# Nanobody variants against a Mammaliicoccus DUF771 protein

The target was a DUF771 domain-containing protein from Mammaliicoccus. The site was a mostly helical surface, with a few loop residues, where charged side chains lay among hydrophobic ones.

Target sequence: MNTLLNIDLLNELIDQRVDEKLKELRNEQLPREMTMKELVAETGWSEYYIKKNIINRNYFRRKIEPFTTFSKNGRGKFSFDRRKMIEFIEEYKEEIIERAKNG

Starting nanobody sequence: QVQLVESGGALVQPGGSLRLSCAASGFLVLLFPMRWYRQAPGKEREWVAYISVFLGRTSYEDSVKGRFTISRDDARNTVYLQMNSLKPEDTAVYYCAKADVGAGPDEADSWGQGTQVTVSS

Predicted complex (target, then binder):
Amino acid sequence: MNTLLNIDLLNELIDQRVDEKLKELRNEQLPREMTMKELVAETGWSEYYIKKNIINRNYFRRKIEPFTTFSKNGRGKFSFDRRKMIEFIEEYKEEIIERAKNG
Amino acid sequence: QVQLVESGGALVQPGGSLRLSCAASGFLVLLFPMRWYRQAPGKEREWVAYISVFLGRTSYEDSVKGRFTISRDDARNTVYLQMNSLKPEDTAVYYCAKADVGAGPDEADSWGQGTQVTVSS
């Protein structure tokens, strides 16, 4: 453990704090609810791809269910908690792609 | 008011590189997907590159894939287009564009004035 501060370490800490503040600002400025259209725009995946490879695949569906909502009238659009969905995609993106290749 | 100011356009030789910048004011770049378009003389404006809001997902028109890179610096409220291996067919006015969060890669609601890139052979 280095008890002496150096410029590279200081710059890393500053960068990390700036990144945290930018994420907080985004969360404050955008609605908590994220639509399917927004998820398509963020991932570059079609709605069909997202349904097939995330929503309709039990492994991933169970992970997103706690923060995913559906219309109660049976024809609603998907709604996601924005922060949690983005975190999910960041964590599982590569695994989603890999599993999609295998069907 | 929303304003986008592109810069960095220049005359370069084939194979050269340029970095375009887009300084934004009146809105926060960190809240919107950002795009580059270009318009060659006598042609319609065409989409070139896209970067998403949260994930930094990028996508590119086929003719520029592997040569161009879009990036963003949310802290400086600026978007960039790094252009490498430039070809005469890349000659165009390049525009930075803003769109709604849910808009597709080829949809935009605000453009800048553009910056001229000329690749001479």

None of these nanobodies was made or assayed, so every structure and every effect on binding is a prediction. Residues are numbered sequentially along each chain, without an antibody numbering scheme.

In the starting model, the binder's CDR2 lay across target A41, E42 and T43 and reached the helix bearing R82, I86, I89 and E90. CDR1 rested against target R26, Q29 and L30. The binder's framework residue D74 formed a salt bridge with target R26, and V101 in CDR3 touched target E38. Each round mutated the template, meaning the best design so far, and was judged against it.

## Round 1: R57K

R57K was predicted to be neutral, and the starting design remained the template. In CDR2, R57 had leaned on target T43 and hydrogen-bonded to its backbone. Lysine kept the positive charge but only grazed target E42, T43 and G44. Since the hydrogen bond disappeared at no evident cost, it probably contributed little.

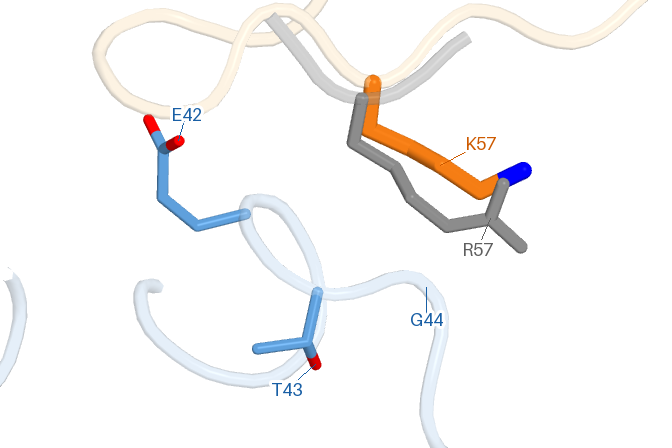
R57K beside target E42, T43 and G44, with the old side chain in gray, the new one in orange and target residues in blue. Only one of the repeated predictions is pictured each time, with dashes for its possible hydrogen bonds; the description keeps to bonds found in a majority of the models.

## Round 2: R57H

Histidine at the same position was predicted to be beneficial, and R57H entered the template. It gave up arginine's hydrogen bond and settled against target T43 and G44. A compact ring may suit this spot, where glycine leaves the backbone accessible, better than the long, flexible chains of arginine and lysine.

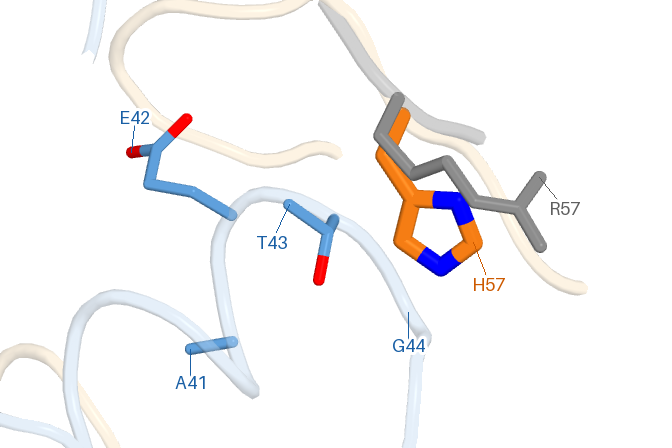
R57H with target residues A41 through G44.

## Round 3: S52K

The prediction for S52K was strongly deleterious, so serine stayed. S52 of CDR2 had sat against target E42 and hydrogen-bonded to it. Although lysine might in principle pair with a glutamate, the variant could not be placed reliably on the target. The long side chain probably did not fit where the small hydroxyl had.

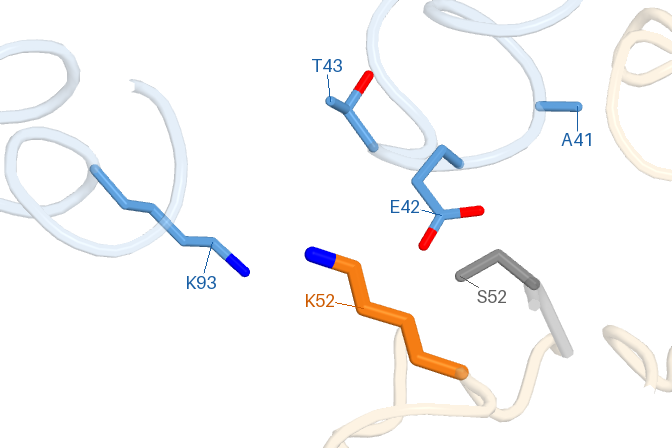
S52K with target A41, E42, T43 and K93.

## Round 4: S52I

S52I was also predicted to be strongly deleterious and was dropped. No dependable binding geometry emerged. Isoleucine adds branched bulk and cannot replace serine's hydrogen bond to target E42. Because it is uncharged, the two substitutions together pointed to size or the lost hydroxyl as the shared problem.

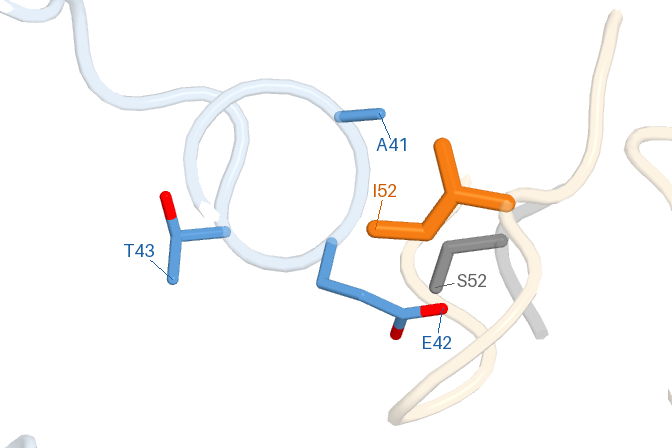
S52I laid onto the template's pose, near target A41, E42 and T43.

## Round 5: F54E

F54E, in CDR2, was predicted to be beneficial and was carried forward. Phenylalanine had contacted target R26, L30, E42, R82 and I86, with a backbone hydrogen bond to E42. Glutamate preserved these contacts and added a salt bridge to target R82. It also brought a negative charge close to target E42, but the new pairing apparently outweighed that repulsion.

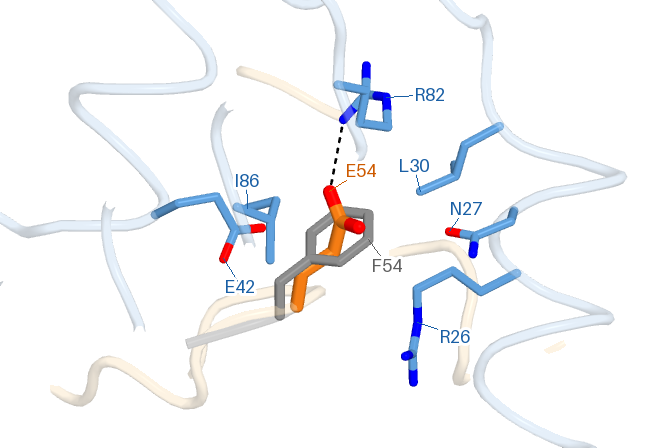
F54E among target R26, L30, E42, R82 and I86.

## Round 6: L55N

Replacing the binder's L55 with asparagine was predicted to be strongly deleterious, and leucine was retained. This CDR2 residue had nestled against target E42, I86, I89 and E90 while making a backbone hydrogen bond to E42. The variant had no trustworthy pose. Asparagine is not much smaller than leucine, so its polarity was the likelier mismatch with the two target isoleucines.

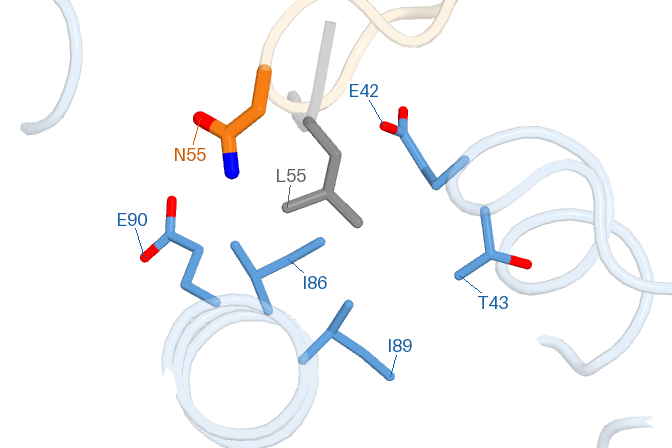
L55N superimposed on the template's pose, with target E42, I86, I89 and E90.

## Round 7: V53K

V53K was predicted to be deleterious and was not kept. In CDR2, V53 had contributed a backbone hydrogen bond to target E42. Lysine retained it and added a backbone hydrogen bond to target R26, contact with target L30 and a salt bridge to E42, but it also came close to the positive target R82. Meanwhile, the binder's own L30 lost a backbone hydrogen bond to target R26 and gained contact with target L22. Repulsion from R82 or the change in CDR1 may have cost more than the added contacts returned.

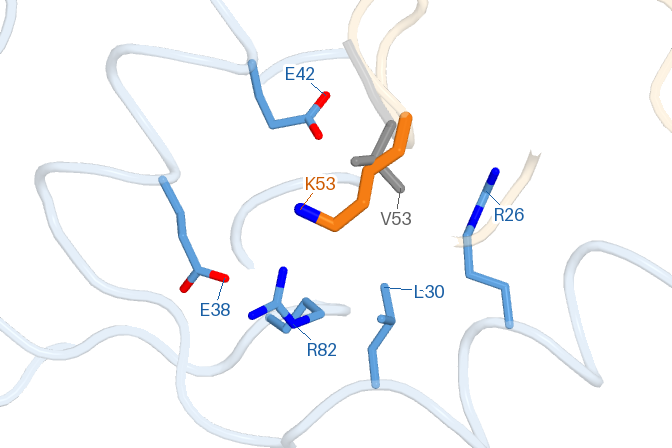
V53K with target R26, L30, E38, E42 and R82.

## Round 8: L31K/E54D

Together, L31K and E54D were predicted to be strongly deleterious, leaving the template unchanged. In CDR1, L31 had covered target R26, Q29 and L30, whereas lysine reached only Q29. Aspartate at binder position 54 kept the salt bridge to target R82 and the backbone hydrogen bond to E42, still near E42's negative charge, but no longer lay against target R26, L30 or R82. Binder V53 picked up contact with target L30. Thinner packing around target R26 and L30 was a plausible cause, though neither mutation was tried alone.

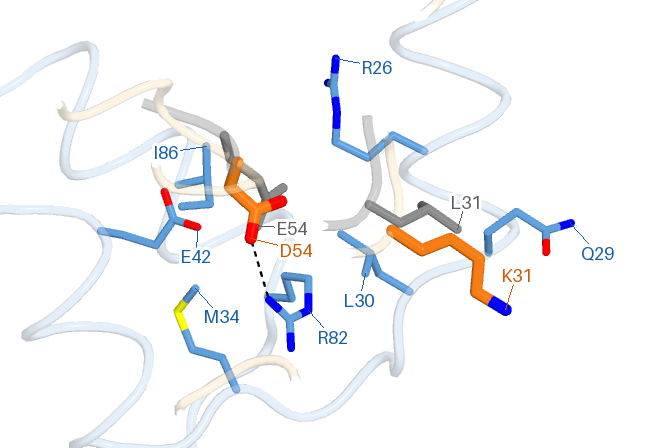
L31K/E54D with target R26, Q29, L30, E42, R82 and I86.

## Round 9: G102L

In CDR3, G102L was predicted to be neutral and was not adopted. Glycine had only skimmed target K37, and leucine did no more. The added hydrophobic bulk seemed to find no surface to bury.

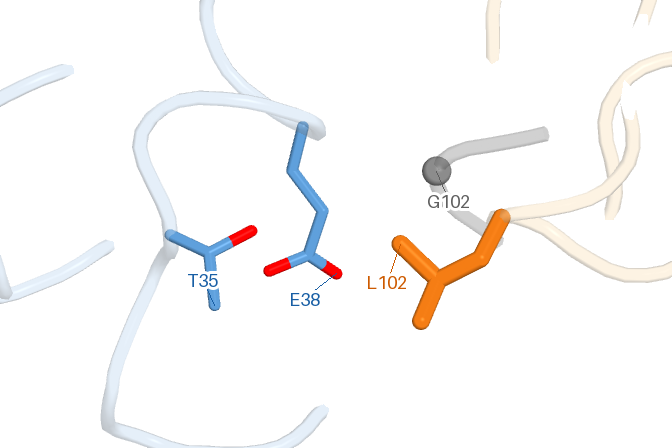
G102L with target T35 and E38.

## Round 10: L31Y/E54K

L31Y/E54K had a strongly deleterious predicted effect and was discarded. The modelled complex was too uncertain for its contacts to be read. Lysine reversed the charge that had paired binder E54 with target R82, a likely source of repulsion. Tyrosine could also have disturbed the fit of binder position 31 against target R26, Q29 and L30, and the two effects could not be separated.

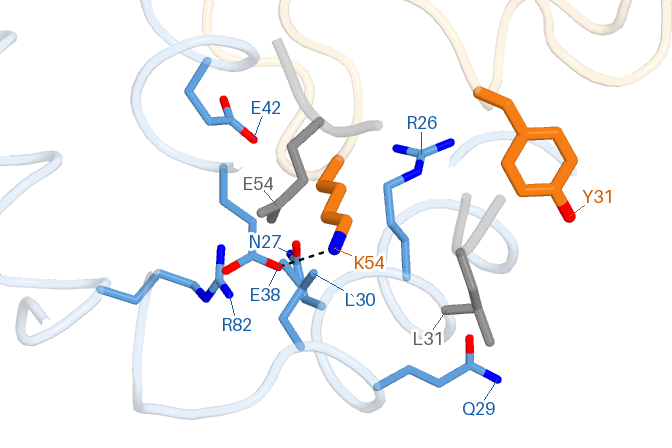
L31Y/E54K with target R26, Q29, L30, E42 and R82.

## Round 11: G102N

The prediction for G102N was neutral, so glycine remained. Asparagine brushed target T35 and E38 as well as K37, without engaging any of them firmly. With a polar and a hydrophobic replacement both making little difference, binder position 102 appeared peripheral.

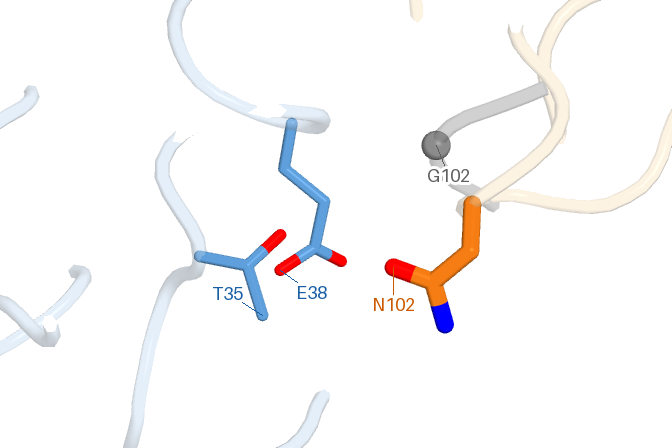
G102N with target T35 and E38.

## Round 12: Y50F/V101L

Y50F/V101L was predicted to be beneficial, and both mutations joined the template. In CDR2, removing the tyrosine hydroxyl exchanged a hydrogen bond to the backbone of target A41 for packing against that residue. In CDR3, valine had touched only target E38, while the longer leucine also reached target L30 and P31. Both mutations plausibly improved nonpolar contact, but the gain could be assigned only to the pair.

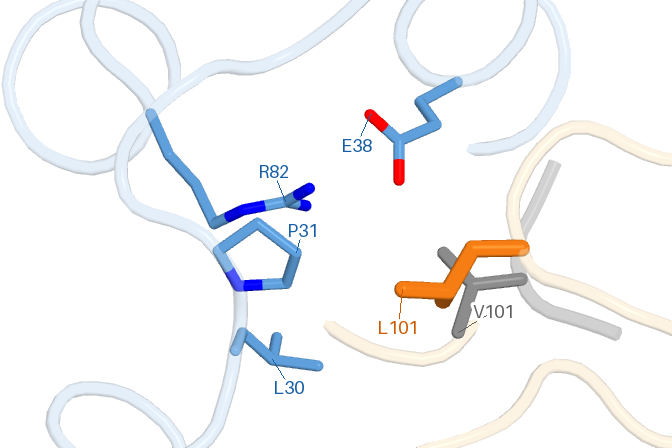
V101L with target L30, P31, E38 and R82.

## Round 13: S52F/H57L

The S52F/H57L pair was predicted to be strongly deleterious and was set aside. It yielded no credible bound arrangement. Phenylalanine put a large ring where binder S52 had hydrogen-bonded to target E42, and leucine replaced a histidine that by then lay against target E42, T43 and G44. Earlier results made position 52 the likelier cause, although H57L was never assessed alone.

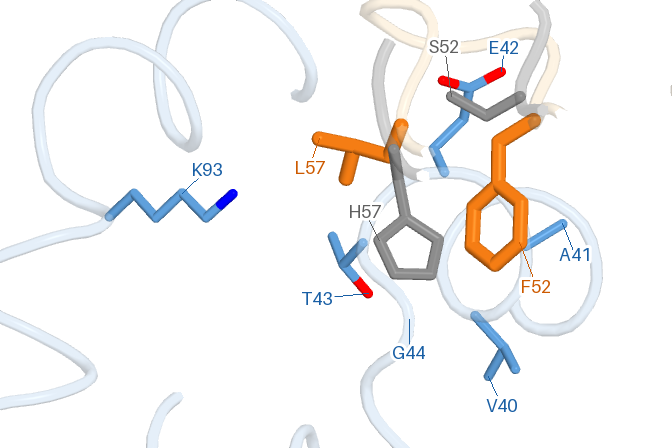
S52F/H57L laid onto the template's pose, with target V40 through G44 and K93.

## Round 14: F50Y/S52N

Combining F50Y with S52N was predicted to be deleterious, and the template stood. Asparagine still touched target E42, but its hydrogen bond went to the backbone of target A41. The restored tyrosine, which had bonded to that backbone in the starting design, made no consistent target contact, and binder L55 gained contact with target T43. Asparagine may have taken tyrosine's partner while giving up serine's bond to E42, though each mutation's share remained unknown.

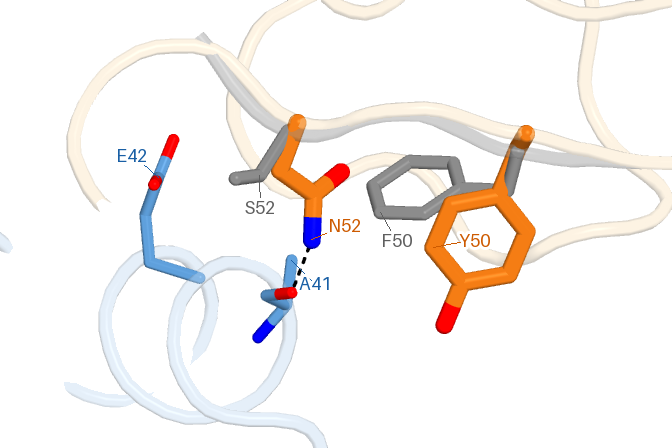
F50Y/S52N with target A41 and E42.

## Round 15: L55Y

L55Y was predicted to be strongly deleterious and went no further. Tyrosine kept the backbone hydrogen bond to target E42 and still lay against target E42, I89 and E90, but it lost I86. Its long, flat ring probably could not follow the surface that leucine fitted. Taken with L55N, this suggested that both shape and nonpolar character mattered here.

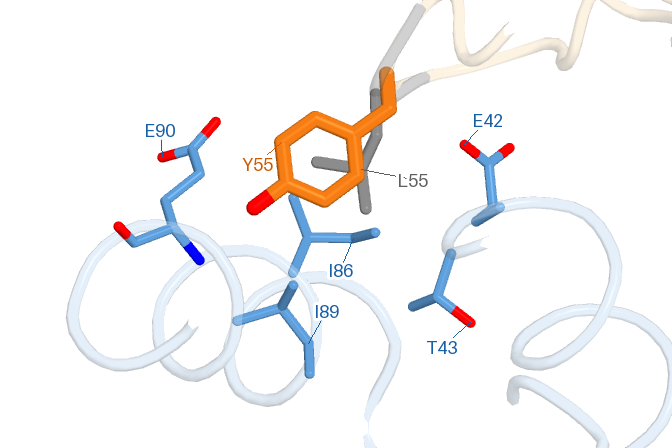
L55Y with target E42, T43, I86, I89 and E90.

## Round 16: L31W/L55Q

For L31W/L55Q the prediction was strongly deleterious, and neither mutation was kept. The binder's placement was unresolved. Glutamine would present a polar amide to target I86 and I89, much as asparagine would have in round 6. Tryptophan may also have crowded CDR1 against target R26, Q29 and L30, but its own effect was not isolated.

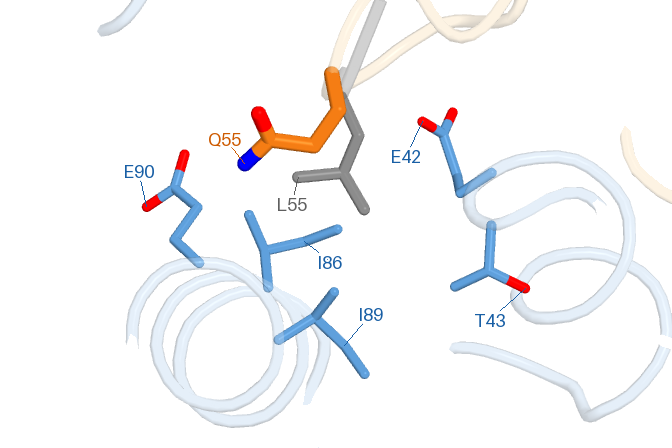
L55Q superimposed on the template's pose, with target E42, I86, I89 and E90.

## Round 17: S52N/L55Y

S52N/L55Y was predicted to be strongly deleterious, so the template was retained. Each mutation had appeared earlier in a variant with a readable interface, but this combination gave none. Losing both the serine's hydrogen bond to target E42 and the leucine's fit against target I86 may have left CDR2 poorly anchored.

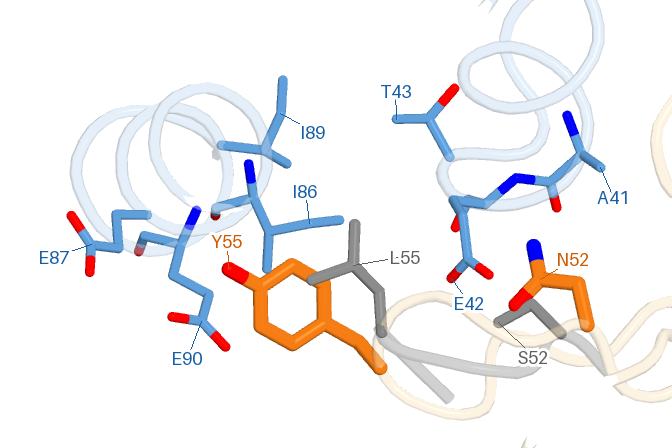
S52N/L55Y laid onto the template's pose, with target A41, E42, I86, I89 and E90.

## The resulting design: Y50F/F54E/R57H/V101L

The best design overall was the template from round 12. Its predicted binding was far better than that of the starting nanobody, and its interface was modelled with confidence.

Final sequence: QVQLVESGGALVQPGGSLRLSCAASGFLVLLFPMRWYRQAPGKEREWVAFISVELGHTSYEDSVKGRFTISRDDARNTVYLQMNSLKPEDTAVYYCAKADLGAGPDEADSWGQGTQVTVSS

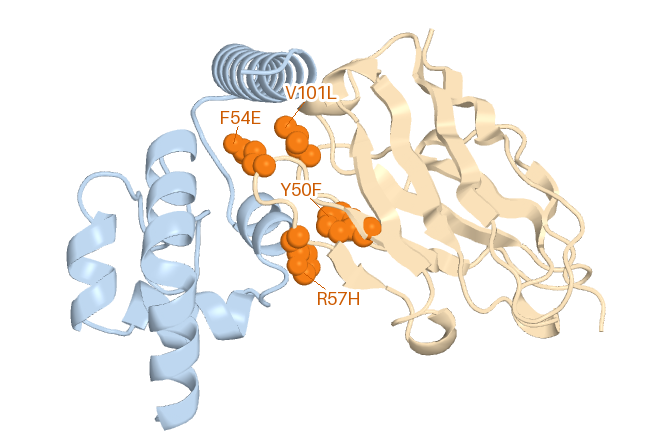
The whole final complex, with the target in pale blue, the binder in pale orange and the side chains of Y50F/F54E/R57H/V101L as orange spheres.

## What the target wants from a binder

The predictions favored an interface carried by CDR2 and centered on target E42, which was held by a hydrogen bond from binder S52 and by backbone hydrogen bonds from V53, E54 and L55. The clearest preferences were for the small serine at binder position 52 and for leucine at 55, facing target I86 and I89. Every variant that replaced either was predicted to be deleterious.

Around that core, the predictions favored glutamate at binder position 54 to pair with target R82, and histidine at 57 to lie against target T43 and G44. Nonpolar F50 and L101 were favored as a pair, the first against target A41 and the second against target L30, P31 and E38. Binder L31 was best left in place, though it was only ever mutated alongside another residue. Binder L30 and D74 contacted target R26 but were never varied, and position 102 offered no gain with either replacement.

The predictions argued against larger side chains at binder position 52, an amide or tyrosine at 55, and lysine at 53 near target R82. On the weaker evidence of paired mutations, they also argued against shortening the glutamate at 54 or reversing its charge.